The target, a DUF2116 family Zn-ribbon domain-containing protein from Bacteroidota: MEPATTRPCLACGKPVKGRIDKKFCDDYCRNVYNNQTKLDESTLVRQIINTLKKNRRILADFLGDKGITKVAKTKLLQAGFQFSYHTHQYVNQKGDIYFFCFEYGYLPLESDWYLLVKRKEEKKEQ

The starting binder, a nanobody: QVQLVETGGGLVQAGGSLRLSCVASGGTSNINLIGWFRQAPGKERDFVAGILTNTGRTYYQDSVKGRFTISRDNAKNTVYLQMNSLKPEDTAVYYCKASLIPYGLGLTVKKVWGRGTLVTVSS

In silico complex, binder last:
């Protein structure tokens, strides 16, 4: 027989009566807690995603309609590009490391230049 | 500051195997990509295989895929290249290369090369 216990509600802090595994006063408190937890986690994720999306837009703007172009590091920095934020890396057959913000990539070149590329969609034959 | 030392080269018959080792020392925490290039007489250095340190993902030149395997021992700061089914066209000086991404506002990729180890594959 479990003893009667009182524990603070995880949402409001008021005593919770009942079984030892009960964490919330009611469904309202449970929902408030769950929503606040999701908001806190999403703020960090949203900030990272927004930075990646900004980088993606900057790369797209410099590329325009081209599939490849060269740009100086200073121009990328002036646009607010953050080089540490990329979604993935790719190593080509020559051993070059491309850094991608989604479908747009950048490859460090000599003398603080970057080669910008747009990844072509992989095509699957029927 | 990063230094790379290759070992394991030598003479081997076609169809044989060798394992190359590359020991990295110094400020190795900045290494992003480490792997192998080779240079045959009169040719440029060609990429052979590489491994990304953050994901462990491996990459291979098409001509060696299926025959060569790159691996890494983090505890020993050592990268290996297992070369099987060797062909005379694999004869080259094999170089370990590290690409470093130091701290800063931009991605400045610094390249460090080892001294190389000779692999000779006889027919």
């Amino acid at each position: 027989m479990e003893p009667a216990t009182t524990r603070p509600c995880l949402a409001c802090g008021k005593p919770v009566k009942g079984r030892i595994d009960k964490k919330f006063c009611d469904d309202y408190c449970r929902n408030v807690y769950n929503n606040q937890t999701k908001l806190d986690e999403s703020t960090l994720v949203r900030q990272i995603i927004n930075t990646l999306k900004k980088n993606r837009r900057i790369l797209a703007d410099f590329l325009g309609d081209k599939g490849i172009t060269k740009v100086a590091k200073t121009k990328l920095l002036q646009a607010g590009f953050q080089f540490s934020y990329h979604t993935h890396q790719y190593v080509n057959q020559k051993g070059d490391i491309y850094f991608f913000c989604f479908e747009y990539g950048y490859l460090p070149l000599e003398s603080d230049w970057y080669l910008l590329v747009k990844r072509k969609e992989e095509k699957k034959e029927q | 500051q990063v230094q790379l030392v290759e070992t394991g080269g030598g003479l081997v018959q076609a169809g044989g195997s060798l394992r190359l080792s590359c020991v990295a020392s110094g400020g190795t925490s900045n290494i992003n990509l480490i792997g192998w290039f080779r240079q045959a007489p009169g040719k440029e250095r060609d990429f052979v295989a590489g491994i990304l340190t953050n994901t462990g993902r491996t990459y291979y030149q098409d001509s060696v895929k299926g025959r060569f395997t790159i691996s890494r021992d983090n505890a020993k700061n050592t990268v290996y290249l297992q070369m099987n089914s060797l062909k005379p066209e694999d004869t080259a000086v094999y170089y370990c290369k590290a690409s470093l991404i130091p701290y800063g506002l931009g991605l400045t990729v610094k390249k460090v090369w080892g001294r190389g180890t000779l692999v000779t594959v006889s027919s």

The site centers on the target's strands and neighboring loops. Target Q89 hydrogen-bonds to binder N32 and N54, and target Q93 to framework residues Y60, Q61 and D62. Binder L33, F47, L52 and Y59 gather around target V91, while the nanobody's CDR3 loop lies against a largely hydrophobic patch formed by target F83, F99, Y106 and P108.

Every structure here, like every gain, loss or neutral effect, is a computational estimate rather than a measurement. Each mutant is built on the running best and compared with it. Residues are numbered sequentially along each chain, not by an antibody scheme.

## N32Y

What does N32Y do in CDR1? It is predicted to impair binding severely. The original asparagine hydrogen-bonds to target Q89, whereas the tyrosine mutant cannot be placed on the target with confidence. A bulky aromatic ring may not fit where the small amide meets its polar partner. N32 stays.

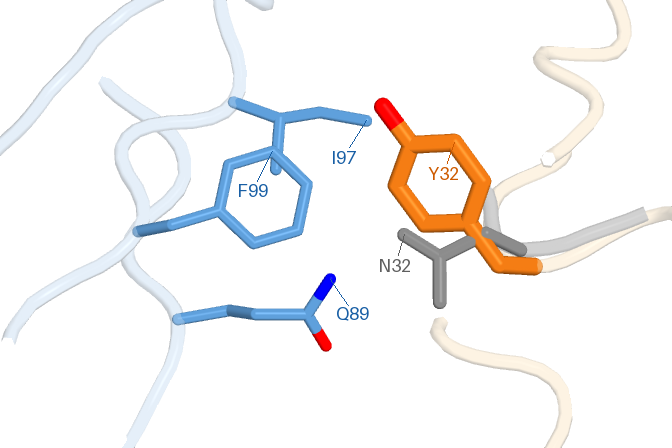
N32Y laid onto the earlier design's pose, with the old side chain gray, the new one orange, and target Q89, I97 and F99 blue. Here and below, any dashes link polar atoms that lie close in one sampled model; only those that persist from model to model count as bonds in the text.

## I101L

How does I101L fare in CDR3? Predicted binding is about the same. Isoleucine rests against target F99, while leucine, equally hydrophobic but branched differently, finds no consistent partner. That particular contact therefore seems dispensable. The starting design remains the running best.

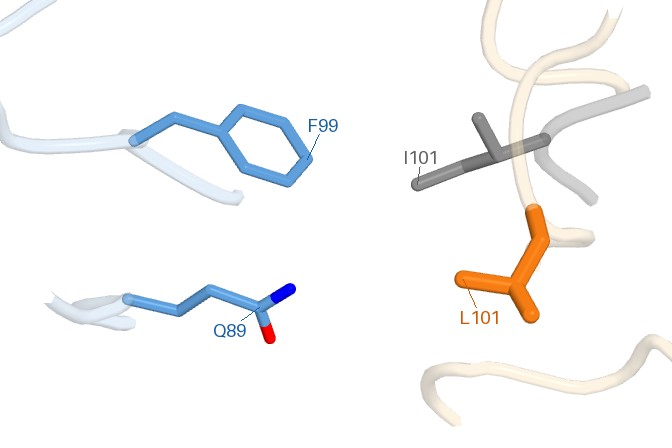
The binder's I101L mutation, with target Q89 and F99.

## L52R

What happens when L52R puts a charge into CDR2? The mutant underperforms badly in silico and is dropped. Leucine lies against target Q89 and V91, and with arginine no reliable binding arrangement emerges. A long, charged side chain is probably a poor cover for the nonpolar surface of V91.

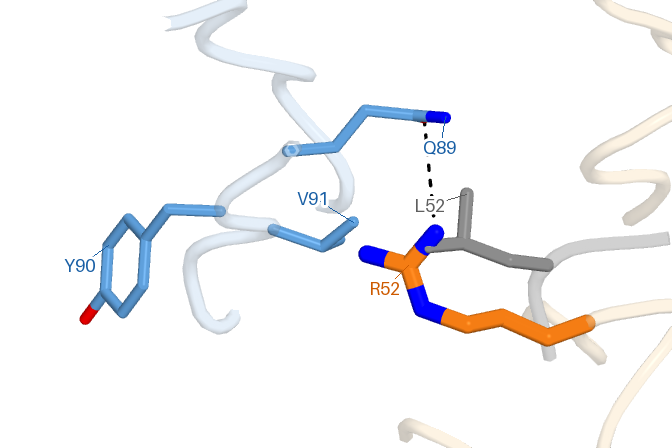
L52R in the binder, shown with target Q89, Y90 and V91.

## I34V

Does trimming one carbon from CDR1 with I34V matter? It is expected to hurt. I34 has no regular contact with the target, yet the mutant's placement becomes uncertain. The contacts do not explain this, though isoleucine may support the loop from within the nanobody. It is kept.

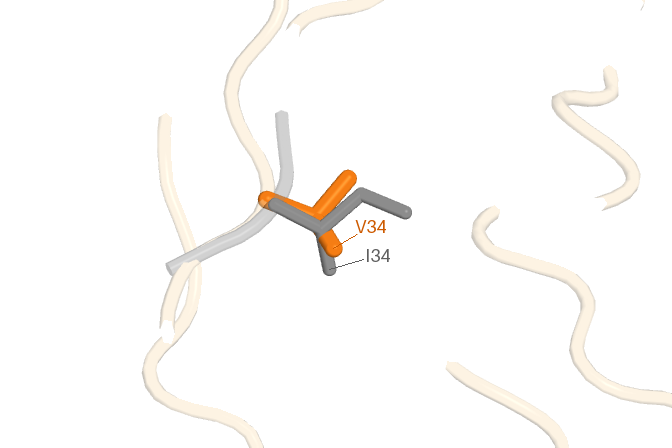
I34V laid onto the earlier design's pose, with no target residue near enough to draw.

## I101S

What about a small polar residue in CDR3, with I101S? This is predicted to diminish binding. Isoleucine meets target F99, but the serine mutant settles into no dependable position. Since leucine is tolerated without that contact, hydrophobic bulk may be what matters here, perhaps for shaping the loop. I101 stays.

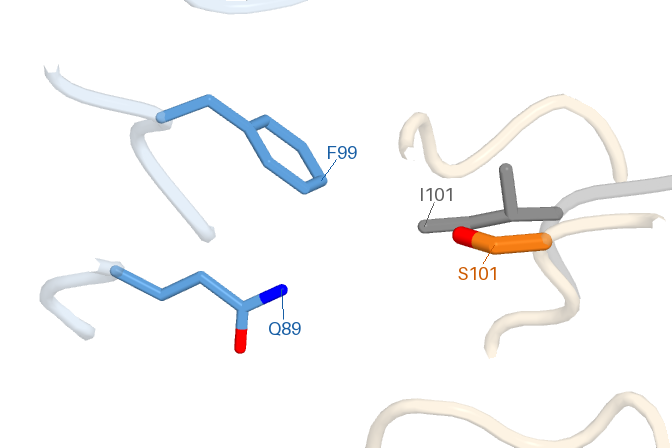
The binder's I101S mutation, with target Q89 and F99.

## V109I

What comes of adding one carbon to CDR3 with V109I? It is predicted to improve binding. Valine reaches only target P108, whereas isoleucine also lies against target I97 and F99. Elsewhere, binder Y59 gains contact with target Y90. The larger side chain plausibly fills this hydrophobic patch more completely while keeping valine's branching near the backbone. This mutant becomes the running best.

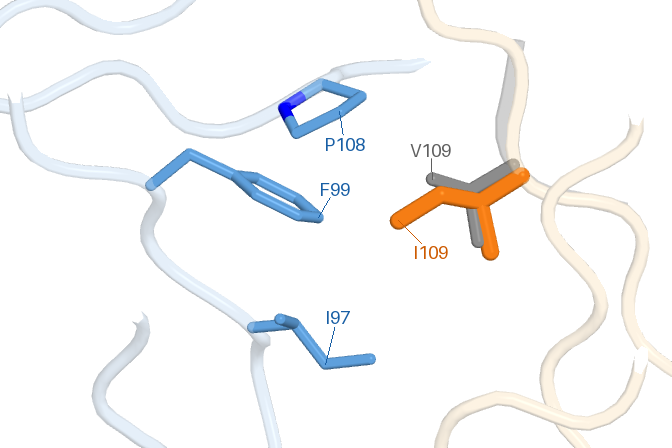
V109I in the binder, shown with target I97, F99 and P108.

## Y59M

How does CDR2 respond to Y59M? The mutation is predicted to impair binding sharply. Tyrosine sits against target Y90 and V91, and with methionine the complex can no longer be modelled confidently. A flat, rigid ring may cover this strand in a way that a flexible chain cannot, even a hydrophobic one. Y59 is retained.

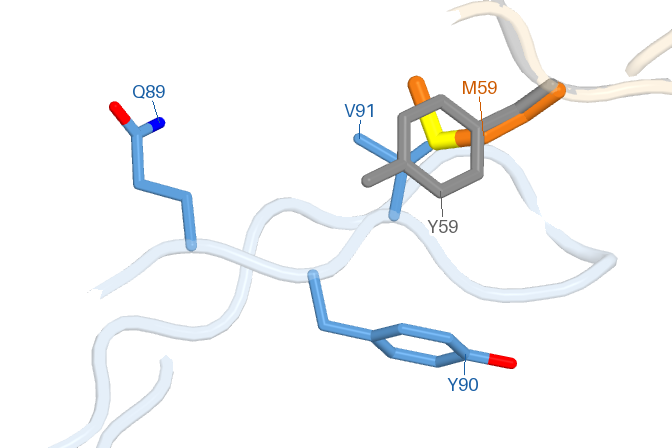
Y59M laid onto the earlier design's pose, with target Q89, Y90 and V91.

## R57N

What is the effect of removing a CDR2 charge with R57N? The mutant outperforms the running best in silico. Neither arginine nor asparagine makes lasting contact with the target, so the contacts offer no explanation. A change in charge or in the loop's preferred shape could be responsible. R57N is carried forward with V109I.

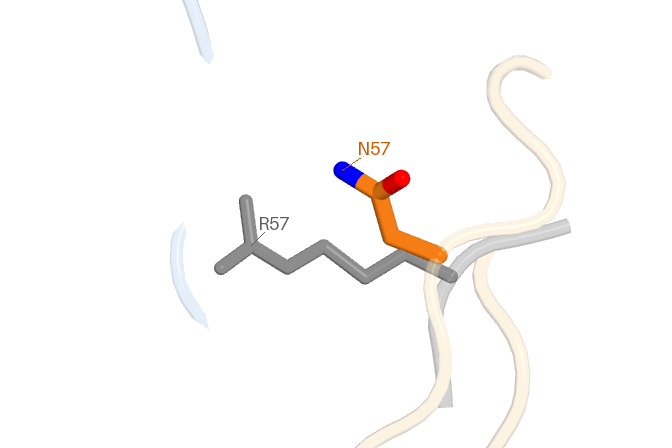
The binder's R57N mutation, with no target residue close enough to show.

## L105G

What if L105G removes a CDR3 side chain altogether? Predicted binding hardly changes. Leucine only grazes target L77 and F83, and glycine just brushes target S84. There seems to be little packing to lose here. The running best keeps L105.

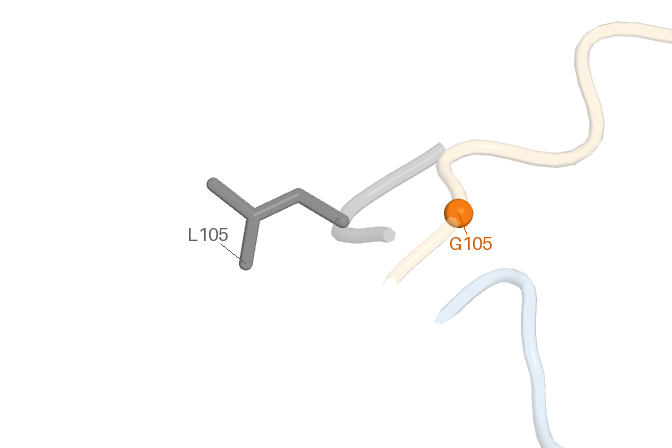
L105G with the old binder laid onto the new pose and no target residue near enough to draw.

## S99D

Does an acid in CDR3, from S99D, make a difference? It is expected neither to help nor to hurt. Serine makes only glancing contact with target I97. Aspartate sits more firmly against it, but binder I109 loses its own contact with that residue. The two shifts may offset each other, or both may be minor. S99D is not adopted.

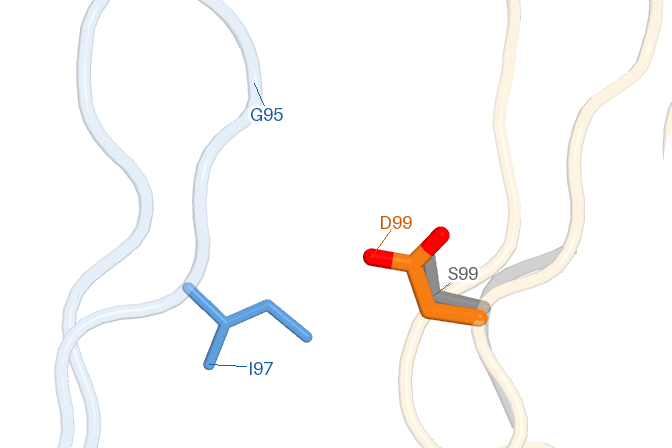
S99D in the binder, shown with target G95 and I97.

## I109N

What happens when I109N makes this CDR3 position polar? It is predicted to diminish binding. In this comparison, isoleucine lies against target I97 and P108. Asparagine keeps P108 and hydrogen-bonds to its backbone, but gives up I97. Binder L107 gains packing against target Y114, while binder Y59 loses target Y90.

Together with the valine result, this suggests that the patch rewards nonpolar bulk, and that a hydrogen bond does not repay the cost of taking an amide out of water. I109 stays.

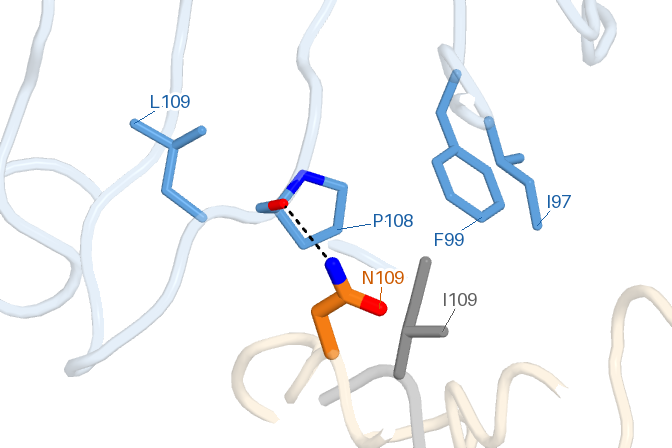
The binder's I109N mutation, with the target's I97, F99, P108 and L109.

## L105R

How does a positive charge in CDR3 fare, with L105R? The mutant is about level with the running best in silico and is set aside. Leucine's faint contacts with target L77 and F83 disappear, and arginine forms no stable ones. Its charge can probably stay in water at little cost.

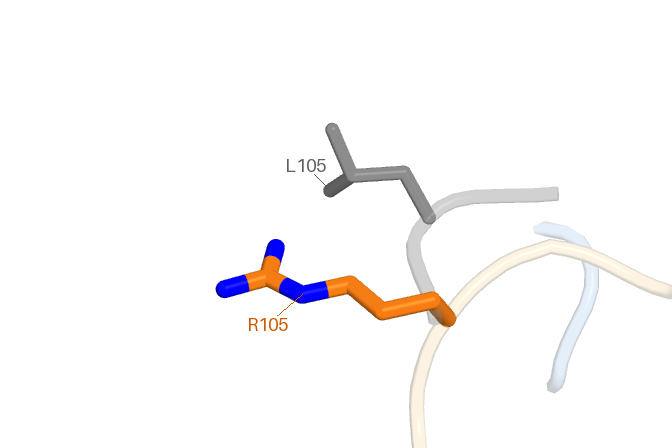
L105R in the binder, with no target residue close enough to show.

## L105V

And what of a shorter hydrophobic residue there, with L105V? Predicted binding is essentially unchanged. Valine skims target K73 instead of L77 and F83, apparently trading one marginal interaction for another. The running best stays as it is.

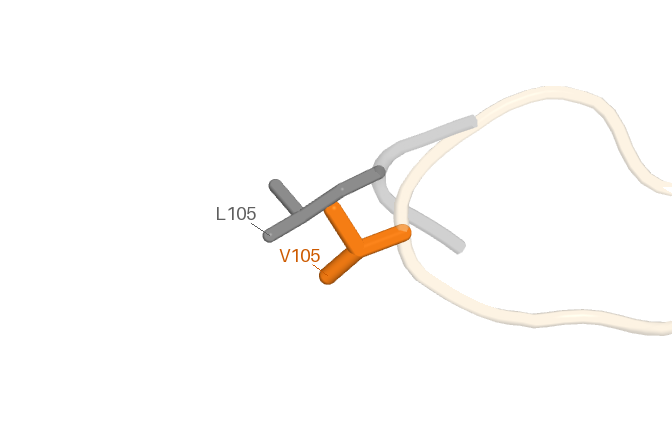
The binder's L105V mutation, with no target residue near enough to draw.

## L105I

What does moving the side chain's branch with L105I do? It has no clear effect on predicted binding. Where leucine only grazes target L77 and F83, isoleucine settles against L77 and makes a backbone hydrogen bond to target K73. Even closer contact with these helical residues seems to add little, so L105 remains.

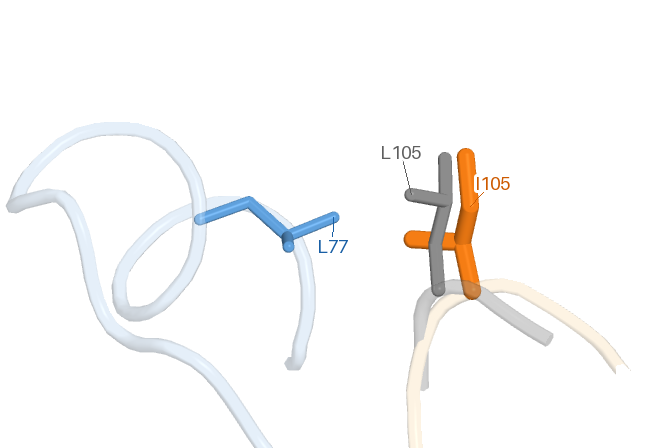
L105I in the binder, shown with target L77.

## G106D

How does the next CDR3 position take G106D? The mutation is expected to hurt. Glycine lightly touches target K73, F83 and Y114. Aspartate holds no regular contact, and binder I109 slips away from target I97. Glycine may allow a close approach or a backbone bend beside binder L107 that a charged side chain disturbs. G106 is kept.

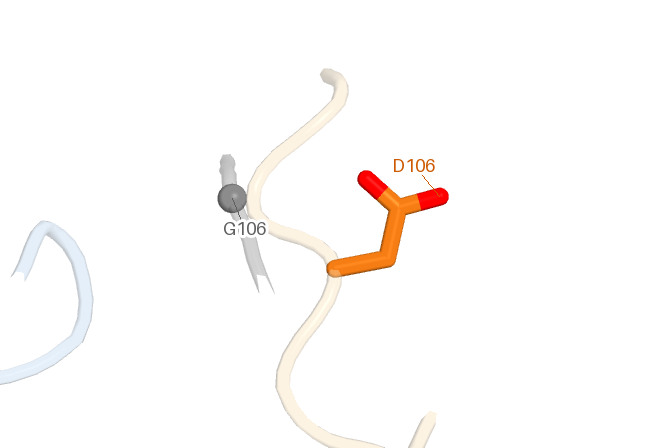
G106D with the old binder laid onto the new pose and no target residue close enough to show.

## N32E

What follows from placing an acid in CDR1 with N32E? The mutant underperforms in silico. Glutamate hydrogen-bonds to target Q89, as asparagine does. Meanwhile, binder L105 gains a backbone hydrogen bond to target K73, and binder I109 loses target I97. Keeping the bond to Q89 is evidently not enough. With tyrosine also disfavored, the position seems to prefer a short, neutral polar residue, and N32 stays.

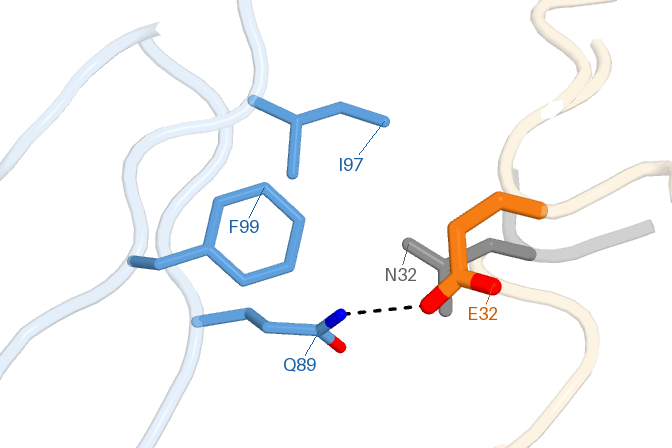
The binder's N32E mutation, with target Q89, I97 and F99.

## P102N

What happens when P102N replaces the proline in CDR3? It is predicted to boost binding. Neither residue has a consistent target contact, but neighboring binder Y103 now rests against target F83 and S84 and hydrogen-bonds to target H86. Binder I109 loses its contact with target I97.

Proline's ring restricts the backbone, so replacing it may free the loop to bring Y103 onto the target. P102N joins V109I and R57N in the running best.

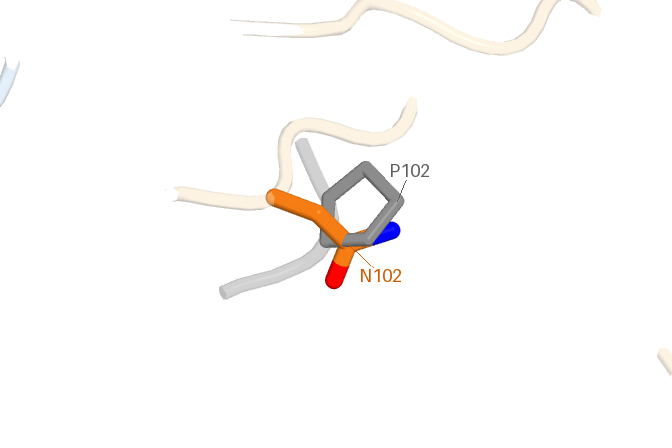
P102N in the binder, with no target residue near enough to draw.

## L33I

How does swapping isomers in CDR1 with L33I turn out? It is predicted to impair binding greatly. Both side chains lie against target V91 and I97. However, binder L52 loses target V91 and binder L107 loses target Y106, while binder D62 gains packing against target Q93. Branching closer to the backbone may nudge the surrounding interface out of place, though these shifts only partly explain so large a drop. L33 is retained.

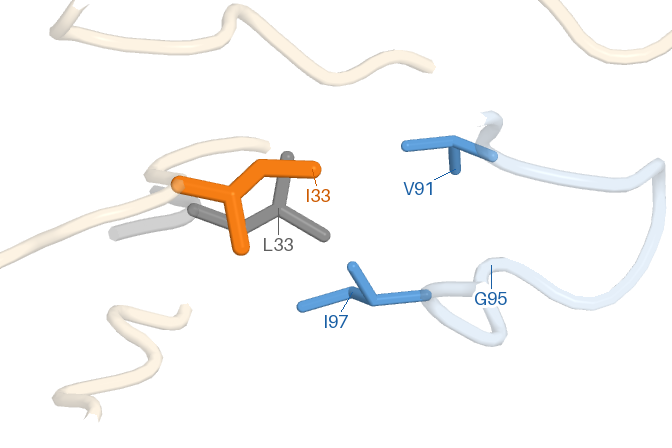
The binder's L33I mutation, with target V91, G95 and I97.

## The resulting design

Which design comes out best overall? The one carrying R57N, P102N and V109I, which far outperforms the starting nanobody in silico and has a confidently predicted interface.

Its sequence: QVQLVETGGGLVQAGGSLRLSCVASGGTSNINLIGWFRQAPGKERDFVAGILTNTGNTYYQDSVKGRFTISRDNAKNTVYLQMNSLKPEDTAVYYCKASLINYGLGLTIKKVWGRGTLVTVSS

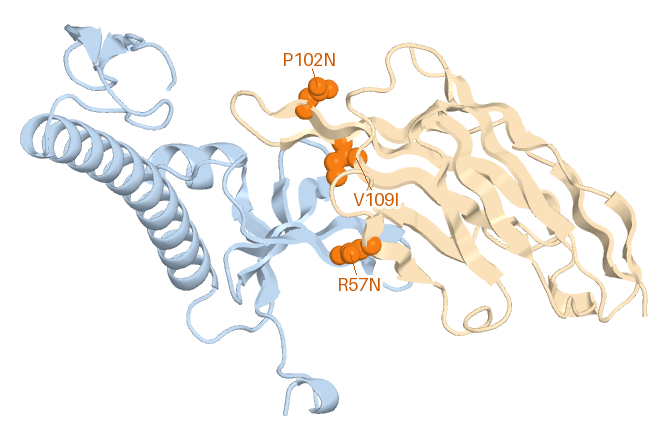
The whole final complex, with the target pale blue, the binder pale orange, and the side chains that differ from the start as orange spheres.

## What the target wants

What do the predictions favor in a binder? Along the target strand from Q89 to V91, they favor a precise fit: a small neutral amide at binder position 32, leucines at 33 and 52, and an aromatic ring at 59. Binder N54 also bonds to target Q89, and framework residues F47 and Y60 to D62 hold the turn around target Q93, although no mutant tests these.

On the hydrophobic patch, they favor isoleucine at binder position 109, against target F99 and P108. Binder L107, also untested, spans target F83, F99, Y106 and P108 and makes a backbone hydrogen bond to target Y114. The rest of CDR3 does best with a bulky nonpolar residue at 101, glycine at 106, and asparagine rather than proline at 102, which appears to let Y103 reach target F83, S84 and H86. In CDR2, asparagine is preferred to arginine at 57 for reasons the contacts leave open. Binder position 105 tolerates every replacement tried, and 99 accepts aspartate.

The predictions argue against polar or charged replacements at binder positions 52, 101 and 109, larger residues at 32 and 106, and the loss of the ring at 59. They also call for caution with conservative changes in CDR1, where even L33I and I34V are expected to hurt.